# An antibody Fv against a Leifsonia DUF2188 protein

The target is a DUF2188 domain-containing protein from Leifsonia: MARLIYGKLVELTDQAVRYRFAENQDEQWDGTLVIPRADPEAWYVDGAEERSSSAAAIVAKARRAFDRTGEWPEGVAFQS

The starting Fv, numbered sequentially along each chain (H: heavy, L: light; target residues go unprefixed): VH: EVQLVESGGGLIQPGGSLRLSCAASGLTISDKMMSWVRQAPGKGLEWVSVIRGDGKTYYADSVKGRFTISRDNSKNTLYLQMNSLRAEDTAVYYCARMNGMFNSWGQGTLVTVSS VL: DIQMTQSPSSLSASVGDRVTITCQASQDISDDLNWYQQKPGKAPKLLIYDASFLQTGVPSRFSGSGSGTDFTFTISSLQPEDIATYYCQQLYQIELTFGQGTRLEIK

Nothing here is measured; every structure and every effect on binding is a model's prediction.

## The light chain at Lys61, Arg64 and Arg68

The first mutant swaps L:Asp50 to Tyr and L:Leu91 to Gln, with essentially no predicted effect on binding. L:Tyr50 trades the aspartate's salt bridge with Lys61 for packing against Val76 and Ala77, while L:Gln91 keeps the main-chain hydrogen bond to Arg68. The packing may offset the lost charge pair. The starting Fv remains the working design.

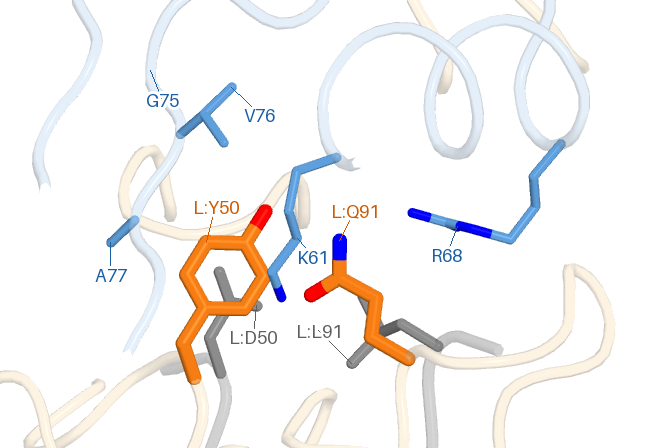
L:Asp50 to Tyr and L:Leu91 to Gln near Lys61, Arg68, Val76 and Ala77, with old side chains gray, new ones orange and target residues blue. Each close-up shows one of several predicted models, with close polar atoms joined by dashes; some don't hold up in repeat predictions, and the text doesn't count them.

For L:Asp32 to Glu, the call is better predicted binding. Either acid pairs with Arg64 and Arg68, so glutamate's extra methylene probably just offers a more comfortable reach. Elsewhere, Tyr6 exchanges H:Met101 for L:Phe53 as its packing partner, and L:Tyr49 loses its hydrogen bond to Gln25. L:Glu32 joins the working design.

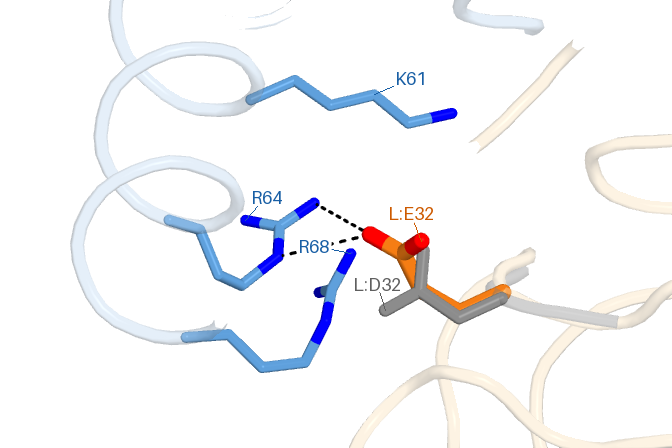
L:Asp32 to Glu, with Lys61, Arg64 and Arg68.

## CDR-H2 at the end of the helix

With H:Gly53 to Tyr and L:Tyr49 to Phe, binding is predicted to worsen. The glycine makes a backbone-to-backbone hydrogen bond with Thr69; the tyrosine loses it and leans on Glu71. L:Phe49 rests on Ala77, which its predecessor only grazed. I suspect the lost backbone bond, though the swaps aren't separated. Neither is kept.

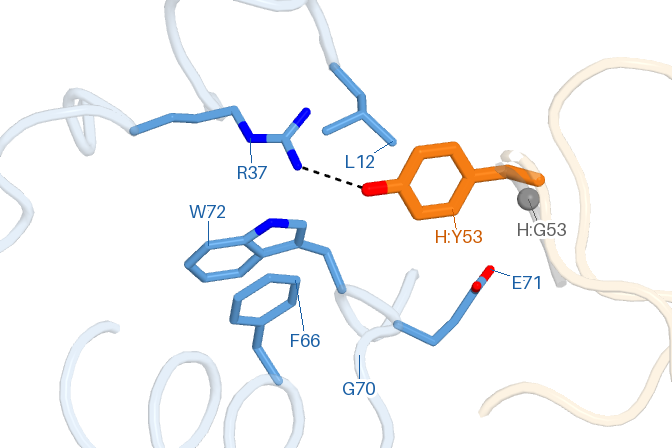
H:Gly53 to Tyr near Gly70, Glu71 and Trp72, with the old binder superposed on the new pose.

Taken alone, H:Gly53 to Lys has an unfavorable predicted effect. The lysine preserves the Thr69 bond and adds contact with Gly70 and Glu71, but L:Glu32 loses its bridge to Arg68. Where backbones approach this closely, making room for a side chain may disturb contacts farther off. The glycine stays.

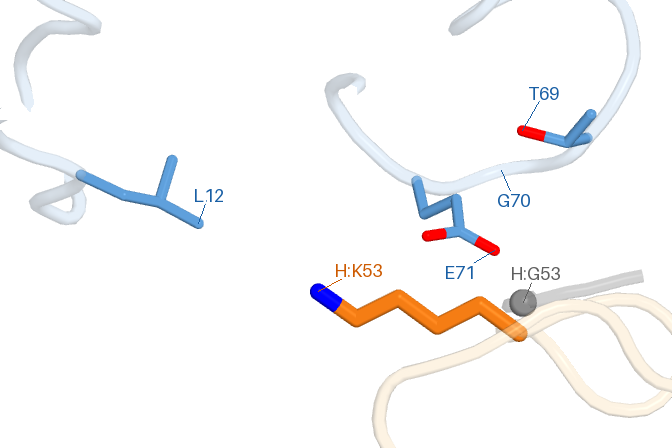
H:Gly53 to Lys beside Thr69, Gly70 and Glu71.

## CDR-L1 and the CDR3 loops

For L:Asp31 to Asn with L:Tyr92 to Arg, the computed verdict is worse. The amide reduces a salt bridge with Lys61 to a hydrogen bond. L:Arg92 still lies against Arg64, as the tyrosine did, but now brings like charges together. Both swaps plausibly suit this basic helix poorly, and both are dropped.

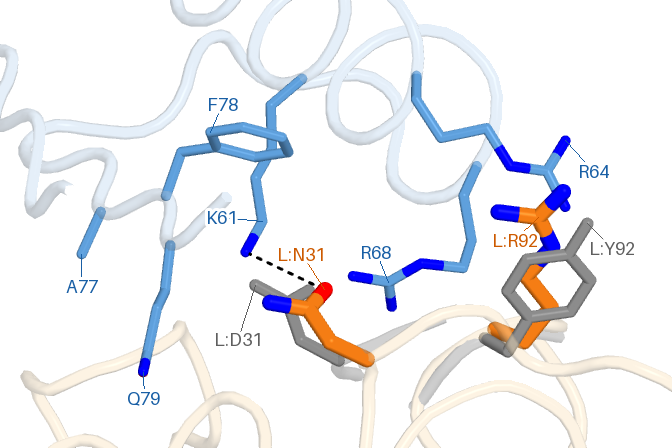
L:Asp31 to Asn and L:Tyr92 to Arg, with Lys61, Arg64 and Arg68.

With H:Gly100 to Asn and H:Phe102 to Asn, predicted binding improves. H:Asn100 brushes Arg68, where glycine had no steady contact, and H:Asn102 keeps little of the ring's packing on Glu74. L:Glu32 even loses its bridges to Arg64 and Arg68, so the contacts don't explain the gain. Both asparagines are carried forward.

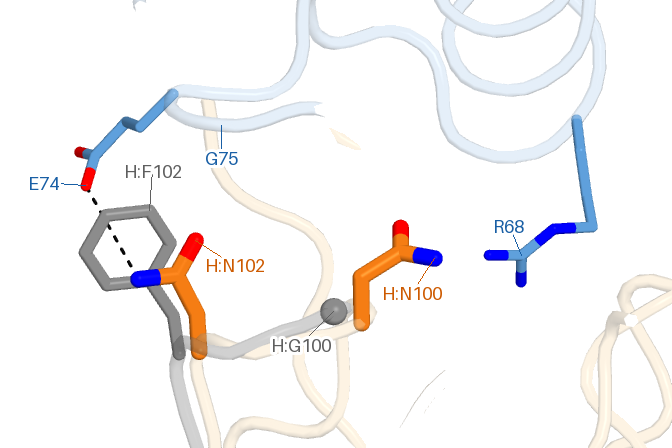
H:Gly100 to Asn and H:Phe102 to Asn near Arg68, Glu74 and Gly75.

The modelled effect of H:Asn100 to Gln with L:Tyr92 to Asp is about neutral. The glutamine remains peripheral, skimming Ala65 and Gly75 instead of Arg68. L:Asp92 replaces the tyrosine's packing and main-chain bond to Arg64 with a salt bridge, and L:Glu32 regains Arg68. It looks like an even trade, and the working design stands.

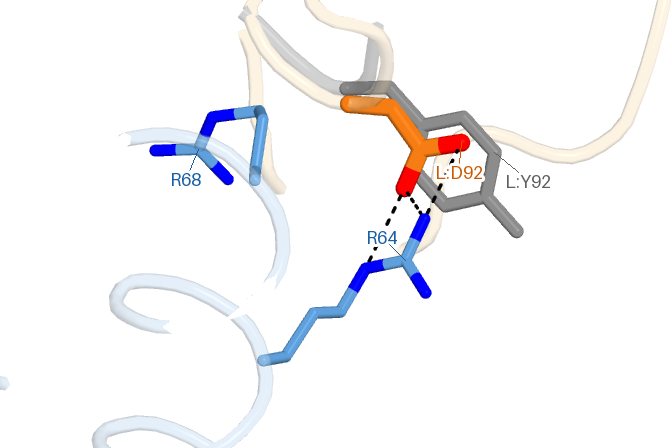
L:Tyr92 to Asp beside Arg64 and Arg68.

## CDR-L2 on the strands

For L:Phe53 to Ile with L:Ile94 to Gln, the prediction is better binding. L:Ile53 gives up Tyr6 but still covers Leu4, Ala77, Phe78 and Gln79, a largely nonpolar patch. In CDR-L3, L:Gln94 turns simple packing on Arg68 into a hydrogen bond to its backbone. H:Asn100 also bonds to the Gly75 backbone and L:Glu32 recovers Arg64, though L:Ser52 loses its bond to Gln79. Either swap could be responsible, and both are kept.

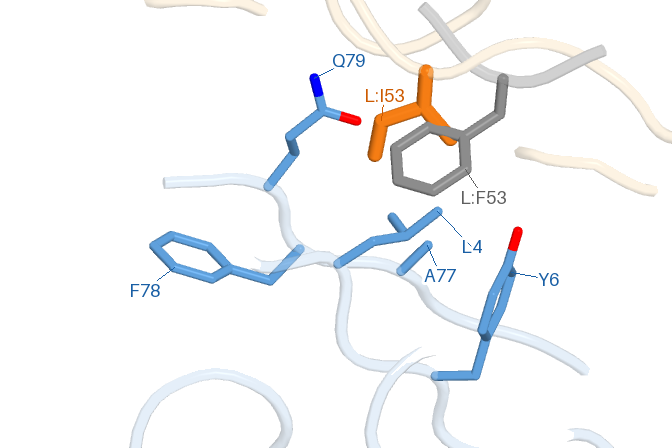
L:Phe53 to Ile among Leu4, Tyr6, Ala77, Phe78 and Gln79.

When H:Gly53 to Val, L:Ile53 to Asn and L:Leu91 to Gln come together, predicted binding worsens sharply. The valine touches Gly70 and forfeits the Thr69 backbone bond, and H:Arg52 comes off Thr69 too. L:Asn53 retains only Ala77 of the strand patch. Since L:Gln91 preserves the leucine's contacts with Arg68, the likelier culprits are a branched residue in a tight spot and an amide on a greasy surface. None is retained.

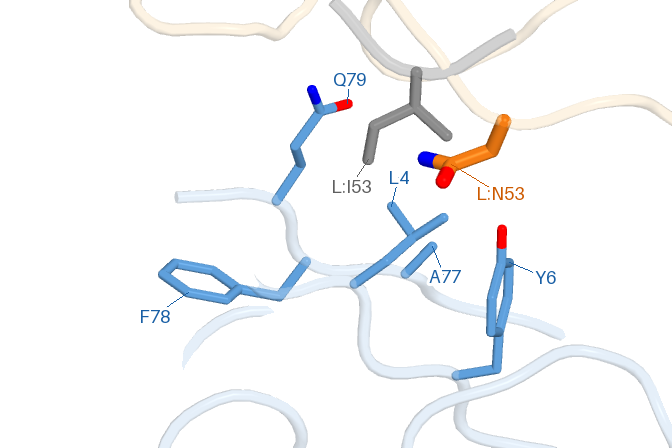
L:Ile53 to Asn, with Leu4, Ala77, Phe78 and Gln79.

## The heavy chain along Asp67 to Glu71

Pairing H:Asp31 to Trp with H:Arg52 to Thr has an unfavorable computed effect. In CDR-H1, the tryptophan reaches Glu71 no better than the aspartate did. H:Thr52 still meets Thr69 but lacks the long arginine's hydrogen bonds to the Asp67 and Arg68 backbone, probably the main cost. The bond from H:Asn100 to Gly75 also goes, and the mutant is set aside.

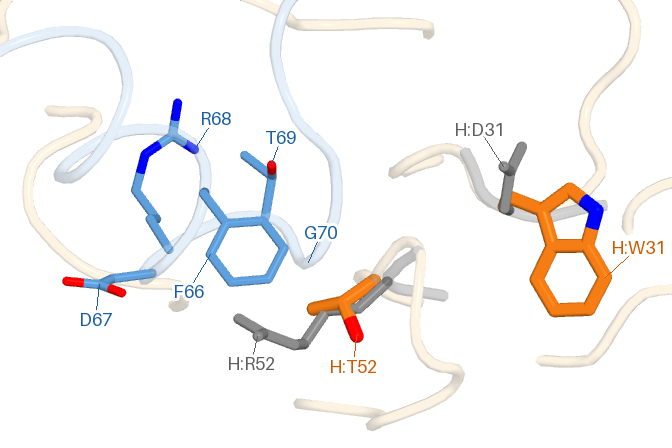
H:Arg52 to Thr and H:Asp31 to Trp, with Asp67, Arg68, Thr69 and Gly70.

For H:Arg97 to Tyr with L:Tyr92 to Val, the predicted call is far worse. In CDR-H3, the tyrosine packs against Glu71 and hydrogen-bonds to it, but cannot supply the arginine's salt bridge. L:Val92 loses the main-chain bond to Arg64 and only grazes Arg68. Losses on both chains may add up, and neither swap survives.

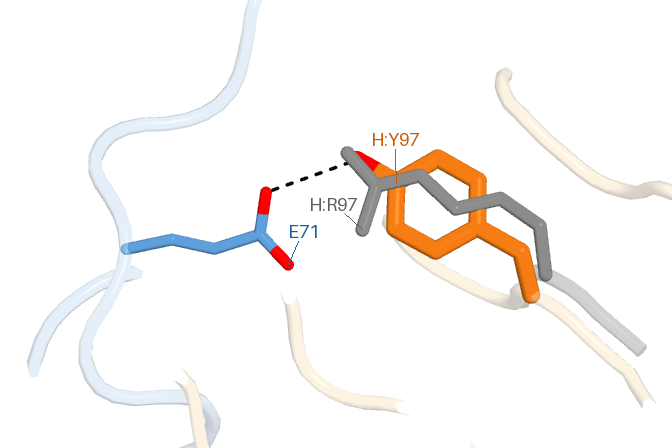
H:Arg97 to Tyr beside Glu71.

With H:Arg52 to Ile and L:Leu91 to Lys, modelled binding falls steeply. Isoleucine keeps the Thr69 contact, but its side chain has no donors for the Asp67 and Arg68 backbone. L:Lys91 holds the leucine's contacts while placing a positive charge beside Arg68, so repulsion may compound the loss. CDR-H3 also sheds hydrogen bonds to Glu71 and Gly75. The working design is unchanged.

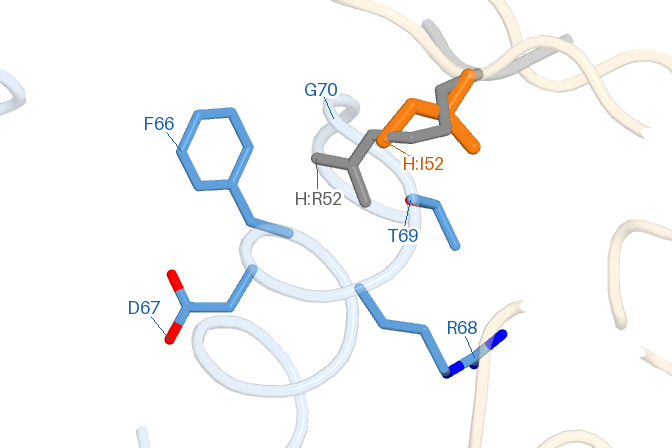
H:Arg52 to Ile near Asp67, Arg68 and Thr69.

The expected effect of H:Arg52 to Lys with H:Met101 to Leu is unfavorable. Lysine keeps the charge, the Thr69 contact and the Asp67 bond, yet misses the Arg68 backbone, which L:Gln94 also releases. H:Leu101 covers Glu74 and Gly75 rather than Gly75 and Val76, and the CDR-H3 hydrogen bonds to Glu71 and Gly75 again disappear. Charge alone may not replace arginine's broad guanidinium, though the leucine could share the blame. Both are discarded.

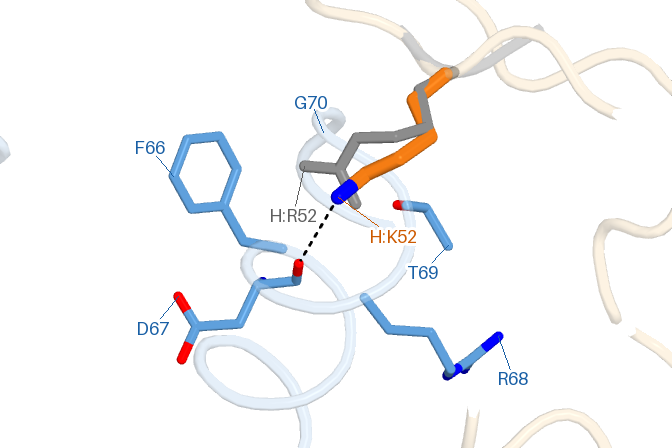
H:Arg52 to Lys near Asp67, Arg68 and Thr69.

For H:Arg97 to Phe with L:Leu96 to Pro, the prediction comes out worse. The ring lies against Glu71 with no charge to pair with it, and H:Asn100 lets go of Gly75. Neither L:Leu96 nor the proline steadily touches the target, which points to the lost salt bridge, although proline might alter CDR-L3 indirectly. Neither goes forward.

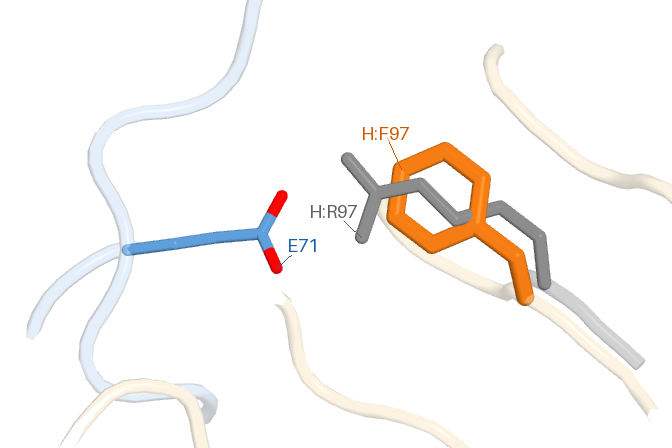
H:Arg97 to Phe beside Glu71.

## Around Val76 and Ala77

With H:Asn102 to Asp, L:Tyr49 to Phe and L:Leu91 to Gln, binding is predicted to improve. H:Asp102 gives up faint contacts with Glu74 and Gly75, the framework residue L:Phe49 stays on Ala77, and L:Gln91 lies against Arg68 without the former main-chain bond. H:Met101 gains Tyr6, while H:Asn99 and H:Asn100 lose their hydrogen bonds to Glu71 and Gly75. These contacts offer no clear explanation. All three swaps are adopted, including light-chain changes that were discarded earlier in other company.

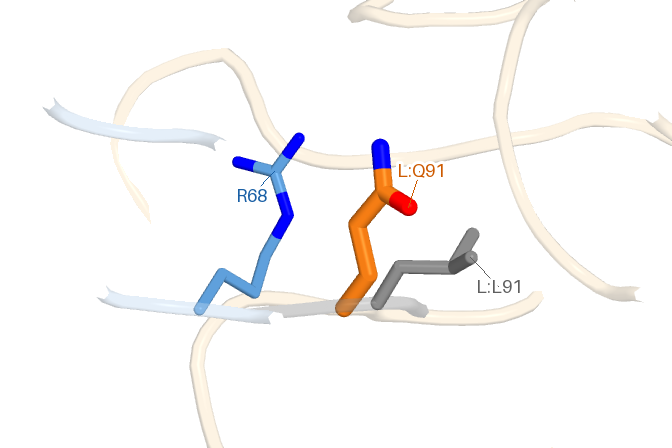
L:Leu91 to Gln beside Arg68.

Together, H:Asp54 to Tyr and L:Asp50 to Tyr have a strongly unfavorable predicted effect. H:Tyr54 reaches Leu12, where the aspartate merely skirted Gly70, and L:Tyr50 exchanges the Lys61 salt bridge for packing on Lys61, Val76 and Ala77. The pose shifts, and CDR-H1 loses its hold on Thr69 and Glu71. Because L:Tyr50 was tolerated in the first mutant, I lean toward blaming H:Tyr54 or the combination, though the background differs. Both aspartates stay.

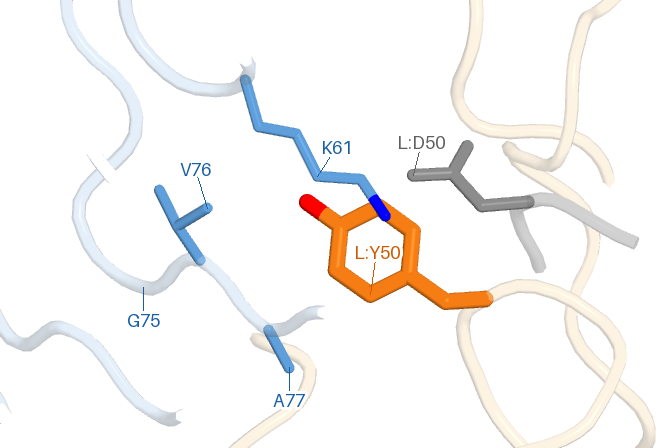
L:Asp50 to Tyr, with Lys61, Gly75, Val76 and Ala77.

## CDR-H1 and CDR-H2 over Thr69

For H:Met33 to Tyr with H:Arg52 to Gln, the computed call is no real difference. H:Tyr33 keeps the Thr69 packing and the main-chain bond to Glu71, and takes over packing on Glu71 from H:Lys32. H:Gln52 loses Asp67 but still touches Thr69 and bonds to the Arg68 backbone. Thr, Ile and Lys all lacked that bond, so it may be the important one, unless the tyrosine is compensating. The working design stands.

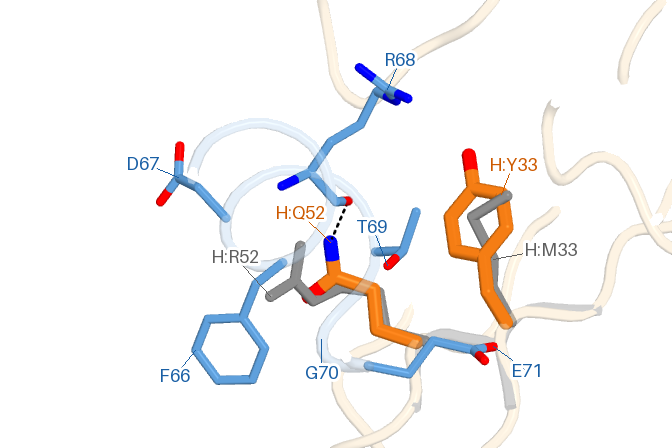
H:Met33 to Tyr and H:Arg52 to Gln, with Asp67, Arg68, Thr69 and Glu71.

## The interface as a whole

The best design carries H:Asn100, H:Asp102, L:Glu32, L:Phe49, L:Ile53, L:Gln91 and L:Gln94, and is predicted to bind far better than the starting Fv: VH: EVQLVESGGGLIQPGGSLRLSCAASGLTISDKMMSWVRQAPGKGLEWVSVIRGDGKTYYADSVKGRFTISRDNSKNTLYLQMNSLRAEDTAVYYCARMNNMDNSWGQGTLVTVSS VL: DIQMTQSPSSLSASVGDRVTITCQASQDISDELNWYQQKPGKAPKLLIFDASILQTGVPSRFSGSGSGTDFTFTISSLQPEDIATYYCQQQYQQELTFGQGTRLEIK

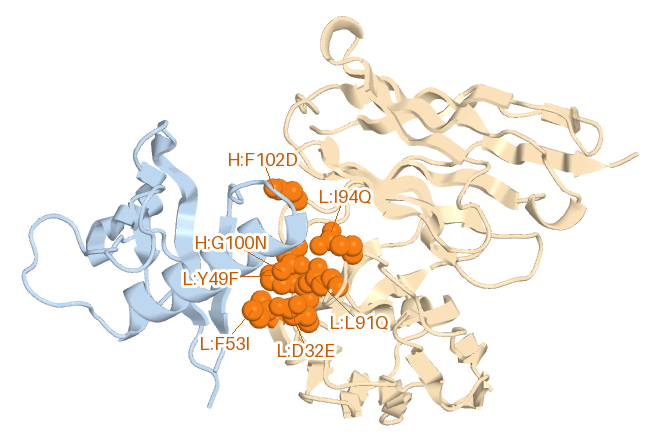
The final complex, with the target pale blue, the binder pale orange and side chains that differ from the start as orange spheres.

Along the target's basic helix, the predictions favor acids: L:Asp31 and L:Asp50 facing Lys61, and L:Glu32, the only improvement isolated to one swap, facing Arg64 and Arg68. Neutral glutamines at L:91 and L:94 sit well against Arg68, whereas mutants with a positive charge at L:91 or L:92 fare worse.

Where the helix turns into a loop, they favor backbone recognition and a charge pair. That means glycine at H:53 against Thr69, a donor at H:52 that reaches the Arg68 backbone (arginine, or perhaps glutamine), the H:33 main chain bonded to Glu71, and arginine rather than an aromatic at H:97 to pair with that glutamate.

Over the strands, they favor nonpolar side chains: H:Met101 on Tyr6, Gly75 and Val76, with L:Phe49 and L:Ile53 around Ala77. They argue against any of the side chains tried at H:53 and, less certainly because the swaps came in combination, against a small polar residue at L:53 or a bulky ring at H:54.